Client: The target is a BON domain-containing protein from Flavobacteriaceae.

Target sequence: MKQPLIETQDIQQKIKKAFERSAFIDAENIAVAINDHKVILSGKVHSLSEKNQAERVTFNAPGVYVVKNELEVEY

Starting nanobody, numbered sequentially rather than by an antibody scheme: EVQLVESGGGLVEAGGSLRLSCVASGLTSSIHVMAWFRQVPGQEREFVSHIIWKSGSTYYADSVKGRFTISRDNAKNAMYLQMNELKPDDTAVYYCAATSSNVFSESEGDPNLFWGQGTQVTVSS

This is the structural model for those sequences.
Amino acid sequence: MKQPLIETQDIQQKIKKAFERSAFIDAENIAVAINDHKVILSGKVHSLSEKNQAERVTFNAPGVYVVKNELEVEY
Amino acid sequence: EVQLVESGGGLVEAGGSLRLSCVASGLTSSIHVMAWFRQVPGQEREFVSHIIWKSGSTYYADSVKGRFTISRDNAKNAMYLQMNELKPDDTAVYYCAATSSNVFSESEGDPNLFWGQGTQVTVSS
Repeated sequence: MKQPLIETQDIQQKIKKAFERSAFIDAENIAVAINDHKVILSGKVHSLSEKNQAERVTFNAPGVYVVKNELEVEY
Repeated sequence: EVQLVESGGGLVEAGGSLRLSCVASGLTSSIHVMAWFRQVPGQEREFVSHIIWKSGSTYYADSVKGRFTISRDNAKNAMYLQMNELKPDDTAVYYCAATSSNVFSESEGDPNLFWGQGTQVTVSS
């Protein structure tokens, strides 16, 4: 039996709170799209360090199995 | 509240092209992401593409990458989907969606998404 909607809402809220708490991630130009246990990061960041940290924050959310990091670094 | 109106659907032969439009009205200054979804009757809505409104950054589902191009016109509050090399499997109702949130689910059950009424695309073989 699958209950992916309940799990997706929990993942969504946890990622949302993690991004809100991260002072170094400028989320204004980032989109976080959730499909079941897969999360897609897209948009623009200011450094490779920011790109990598956005991925780490996302993987740390319970229930995330796959992160597709499509963030582009804008120098 | 945001209202979304799609247009540009129709009947086209396989290999052909269509350009869909979605015009947003209402509280459009809060839009963070706009997206295209599609739905075949009896199936869940399938994600197609999204664009981050401020930056113009785009993302595509694997099934349409290289064939479809999403774009925006900020002055008109309009989003477009250029669909090239259309296949019968692209036949669906195409929906425009928008959200003010930077975190959203690609499922049809996400309450943070506002939806248009849809436009039919039919690709004949």

Consultant: Every structure and outcome here is computed, and none is measured.

Client: The first round is Phe104Pro, in CDR3. What happens?

Consultant: It is predicted to weaken binding sharply, leaving no reliable placement for the nanobody. Phe104 makes backbone hydrogen bonds with target Val32 and Ile34. Proline lacks an amide hydrogen and constrains the chain, so it probably disrupts this strand pairing.

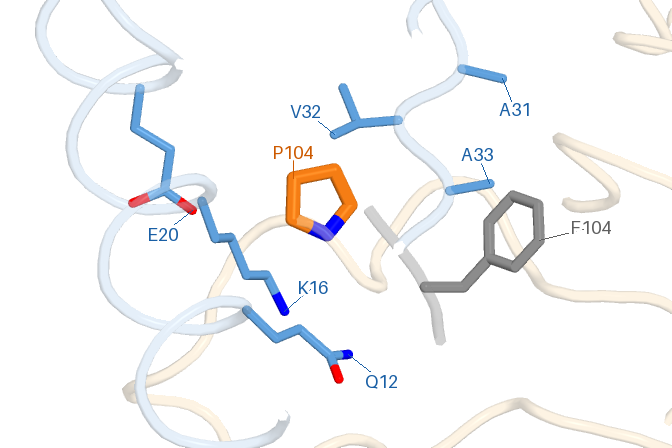
Phe104Pro overlaid on the earlier pose near target Val32 and Ala33, with the old side chain gray, the new orange and target residues blue. Dashes in these pictures mark polar contacts in a single prediction; the text follows the consensus of the predictions, so the two can differ.

Client: What about Ser57Asn+Ser101Gln?

Consultant: Predicted affinity decreases steeply. Ser57, in CDR2, rests against target Gly43, while Ser101, in CDR3, only grazes target Lys16. The variant's position is too uncertain to show which larger side chain causes trouble.

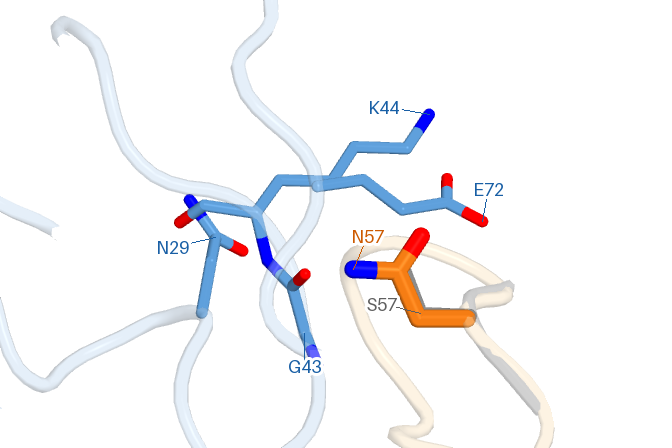
Ser57Asn overlaid on the earlier pose near target Gly43 and Lys44.

Client: And Ile52Val+Ser57Asn?

Consultant: This is expected to be a much weaker binder, again without a dependable pose. Ile52, in CDR2, covers target Asn29, Ile30 and Ala31, and valine may fall short. Asn57 recurs and is also a suspect, but neither mutation is isolated.

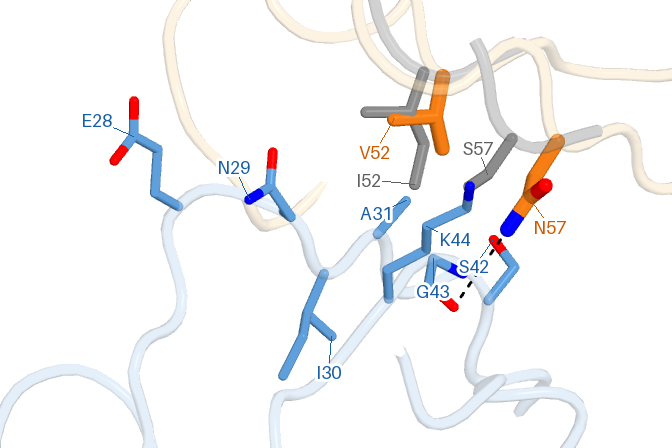
Ile52Val+Ser57Asn beside target Asn29, Ile30, Ala31 and Gly43.

Client: How does Ser57Tyr fare alone?

Consultant: The modelled interface deteriorates. Tyrosine keeps serine's contact with target Gly43 and also reaches Lys44 and Glu72. The bulky ring may suit this charged surface poorly, though the contacts don't establish why.

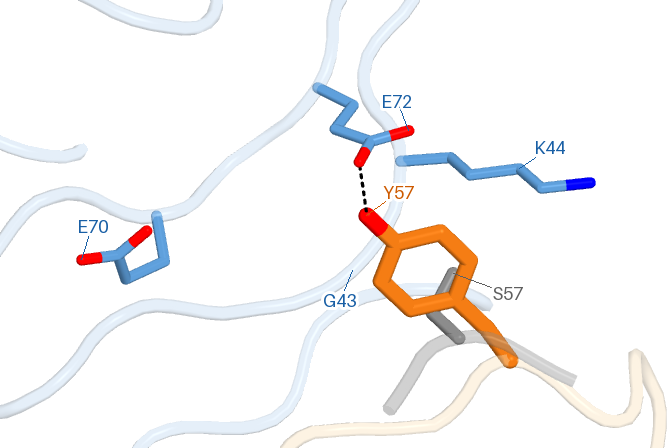
Ser57Tyr near target Gly43, Lys44 and Glu72.

Client: Next is Asn102Val, in CDR3.

Consultant: It is predicted to strengthen binding greatly and becomes the running best. A hydrogen bond to the backbone of target Ala27 gives way to nonpolar contact with that residue. Backbone pairing with target Val32 survives, and binder Glu106 gains contact with target Ile34. Valine probably suits both the greasy spot and the extended backbone.

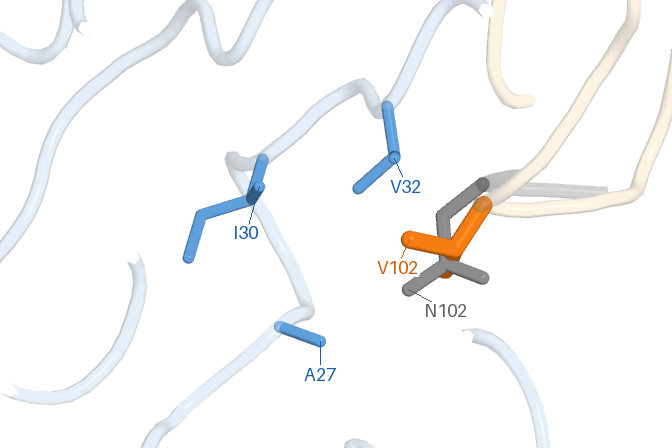
Asn102Val beside target Ala27, Ile30 and Val32.

Client: With that in place, what does Ile52Glu+Ser57Ala do?

Consultant: It is predicted to destabilize the complex severely, and no trustworthy pose emerges. Glutamate puts a charge where isoleucine covers target Asn29 to Ala31, which is plausibly costly. Losing serine's hydroxyl near target Gly43 could also contribute.

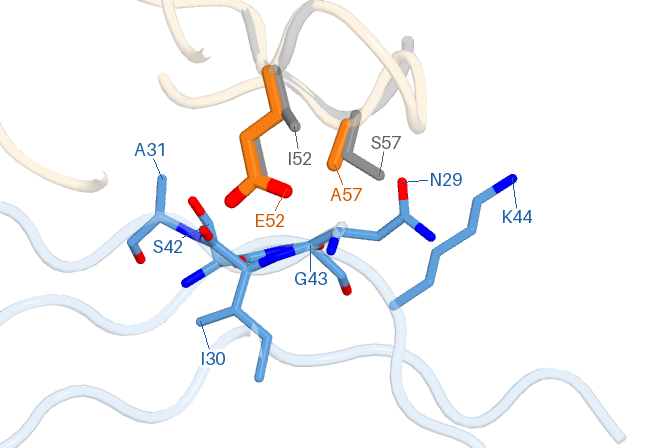
Ile52Glu+Ser57Ala overlaid on the earlier pose near target Asn29, Ile30, Ala31 and Gly43.

Client: How about His32Ile+Glu106Val?

Consultant: Predicted affinity decreases dramatically. His32, in CDR1, lies against target Glu28 and hydrogen-bonds to the Ile30 backbone; isoleucine holds neither contact. Val106 keeps backbone pairing with target Ile34 but loses packing there and at Ala33, and binder Ser55 leaves target Asn29. Either mutation could be responsible.

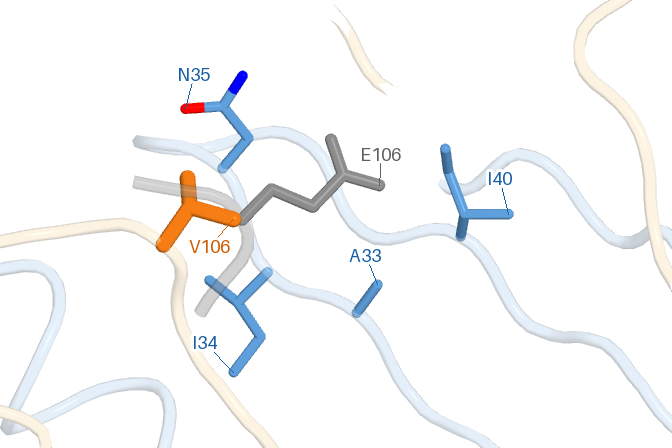
Glu106Val beside target Ala33, Ile34 and Asn35.

Client: What comes of Ser55Gly+Glu106Ile?

Consultant: The modelled interface improves, making this the running best. In CDR2, Gly55 replaces serine's packing against target Asn29 with a backbone hydrogen bond, perhaps helped by glycine's flexibility. Ile106 touches less than glutamate did, but retains target Asn35 and backbone pairing with Ile34. Their contributions can't be separated.

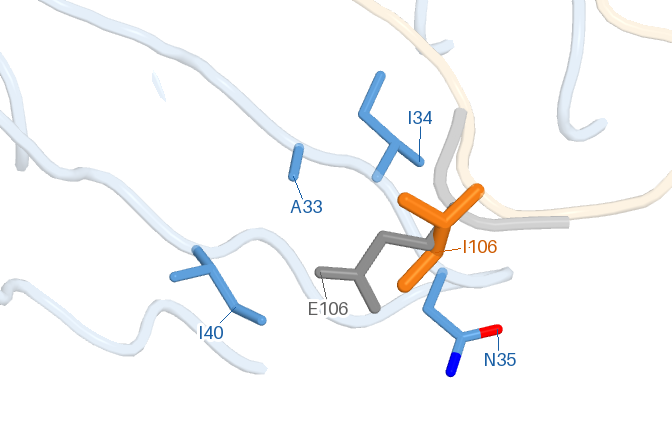
Glu106Ile beside target Ala33, Ile34 and Asn35.

Client: And Val102Ala+Val103Tyr?

Consultant: Predicted affinity is essentially unchanged, so the running best stays. Ala102 loses target Ala27. Tyr103 reaches Ile15 and Phe19 on the target's helix, but gives up valine's contacts with Gln12 and Ile34. Gains and losses may cancel.

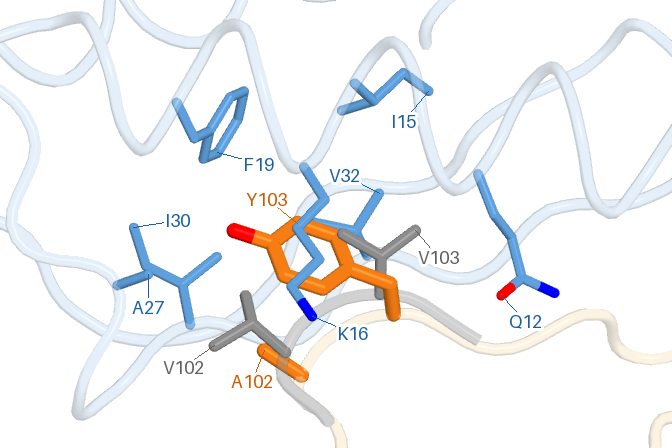
Val102Ala+Val103Tyr near target Gln12, Ile15, Phe19 and Ala27.

Client: What is the prediction for Ile52His+Val102Ser?

Consultant: The modelled interface deteriorates badly. His52 hydrogen-bonds to the backbone of target Asn29 and Ile30 but loses Ala31. Ser102 loses target Ala27, and binder Gly55 releases target Asn29. The new polar bonds apparently fail to repay the lost contacts.

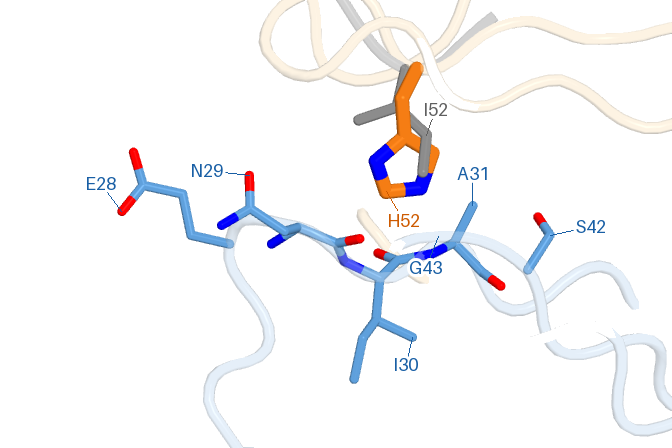
Ile52His beside target Asn29, Ile30 and Ala31.

Client: Now His50Tyr+Gly109Phe.

Consultant: This is expected to be a stronger binder and takes over as the running best. Tyr50, in CDR2, keeps histidine's hydrogen bond to target Ser42 and extends its packing from Ala31 to Ala33 and Ser42. Phe109, in CDR3, merely brushes target Leu5. Binder Gly55 gains a bond to target Lys44, while framework Asp62 loses its salt bridge to target Lys68. Tyrosine's broader coverage is a plausible cause, but isn't isolated.

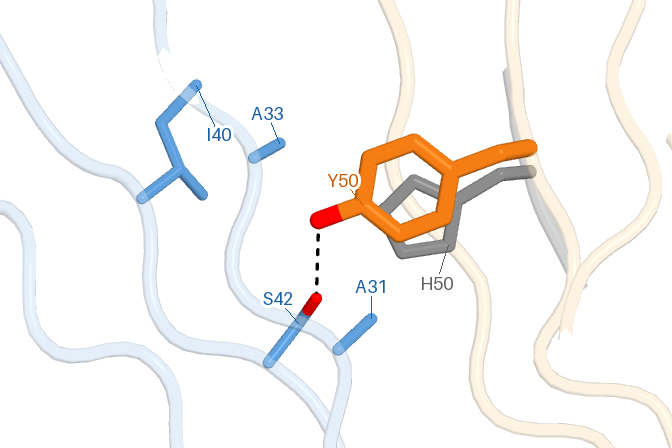
His50Tyr near target Ala31, Ala33 and Ser42.

Client: Building on that, Val102Asn+Phe104Trp?

Consultant: The pair is predicted to weaken binding. Backbone pairing persists, but Asn102 loses target Ala27, Trp104 loses target Ala31, and binder Val103 loses its bond to target Gln12. Restoring asparagine undoes an earlier gain, so tryptophan need not be at fault.

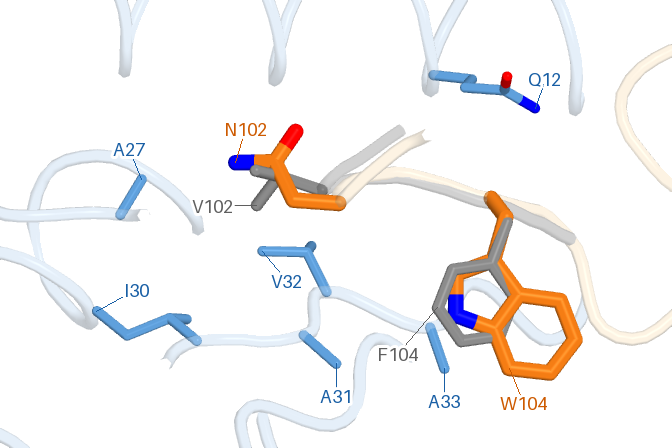
Val102Asn+Phe104Trp near target Ala27, Ala31, Val32 and Ala33.

Client: What about His32Tyr+Ile106Gln?

Consultant: These are predicted to destabilize the complex substantially. Tyr32 adds a hydrogen bond to the backbone of target Ala27, and Gln106 adds one to target Asn35. However, binder Val102 and Phe104 lose target Ala27 and Ala31 respectively, suggesting that CDR3 is displaced.

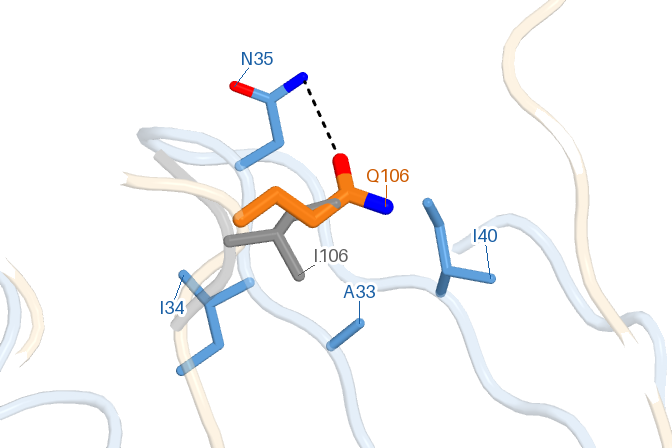
Ile106Gln beside target Ala33, Ile34 and Asn35.

Client: And His32Phe alone?

Consultant: Predicted affinity decreases. The ring touches target Glu28, Ile30 and Ala31 but cannot make histidine's hydrogen bond to Ile30, and binder Ile52 slips off target Asn29 and Ile30. Since tyrosine kept that bond in a losing pair, histidine's compact size may matter too.

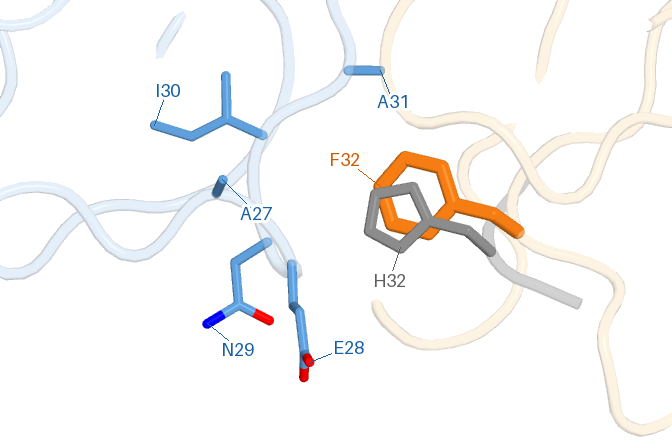
His32Phe near target Glu28, Ile30 and Ala31.

Client: How does Ile52Glu+Ser57Met do?

Consultant: It is expected to be a weaker binder. Glu52 loses target Ile30 and Ser42, and binder Gly55 loses its bond to target Asn29. Met57 stretches to target Lys44 and Glu72, as tyrosine did, apparently without making up the deficit.

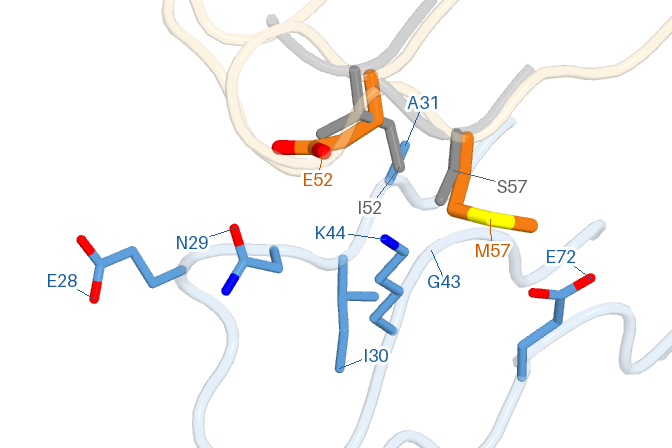
Ile52Glu+Ser57Met near target Asn29, Ile30, Lys44 and Glu72.

Client: And Ser57His+Phe104Val?

Consultant: Together they are predicted to weaken binding considerably. Val104 keeps the backbone pairing but no longer reaches target Ala31. His57 adds contact with target Ser42, while binder Tyr50 loses packing there, possibly through crowding. Hydrogen bonds from binder Gly55 and Tyr59 to target Lys44 and Lys68 also disappear.

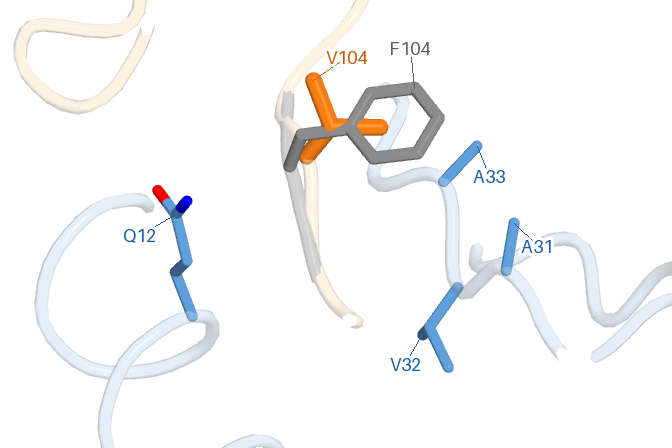
Phe104Val beside target Ala31, Val32 and Ala33.

Client: What does Ser57Asp do?

Consultant: The modelled interface is about as good as before, and the running best stands. Aspartate forms a salt bridge with target Lys44 but sits near negatively charged Glu72, and binder Gly55 loses its bond to Lys44. These effects probably offset one another.

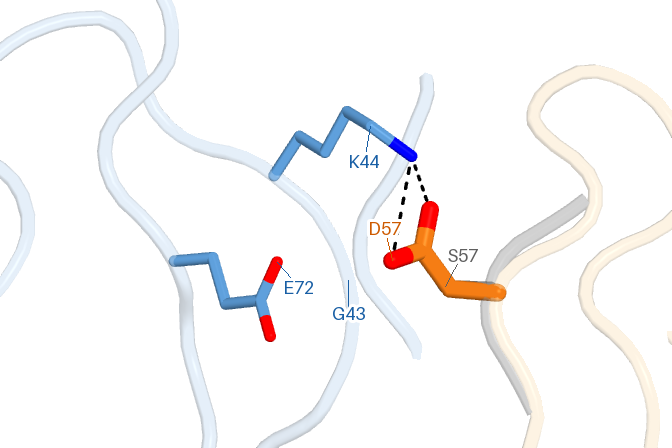
Ser57Asp near target Gly43, Lys44 and Glu72.

Client: Which design is best overall?

Consultant: The one carrying His50Tyr+Ser55Gly+Asn102Val+Glu106Ile+Gly109Phe. It has a confidently modelled interface and is expected to be a far stronger binder than the start.

Final sequence: EVQLVESGGGLVEAGGSLRLSCVASGLTSSIHVMAWFRQVPGQEREFVSYIIWKGGSTYYADSVKGRFTISRDNAKNAMYLQMNELKPDDTAVYYCAATSSVVFSISEFDPNLFWGQGTQVTVSS

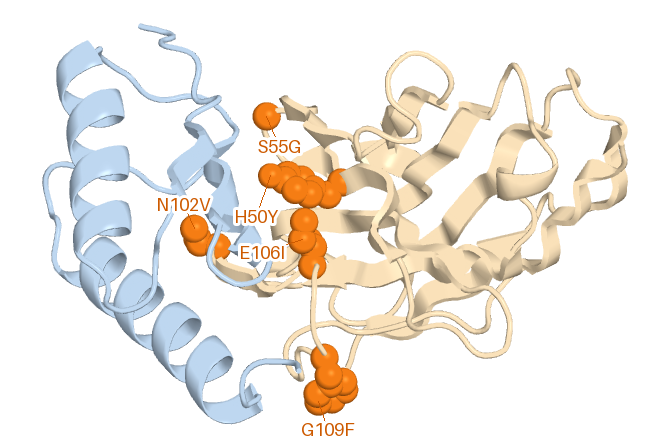
The final complex, with the target pale blue, the binder pale orange and side chains that differ from the start as orange spheres.

Client: So what does this target want from a binder?

Consultant: The predictions favor an extended CDR3 whose positions 102, 104 and 106 pair backbones with target Val32 and Ile34. Nonpolar side chains suit this stretch: valine at 102 against target Ala27, the clearest single gain, and phenylalanine at 104 across target Ala31 and Ala33. Between them, binder Val103 meets the target's helix.

They also favor keeping a compact hydrogen-bonding histidine at binder position 32 and hydrophobic isoleucine at 52, both against target Ile30, with small serine at 57. Binder Tyr50, Gly55, Ile106 and Phe109 gain support only in pairs, and Phe109 has no steady target contact.

The predictions argue against proline at 104, asparagine at 102, phenylalanine at 32 and bulk at 57 and, less directly, against polar replacements at 52. Extra hydrogen bonds or salt bridges offer little predicted benefit when neighboring contacts are lost.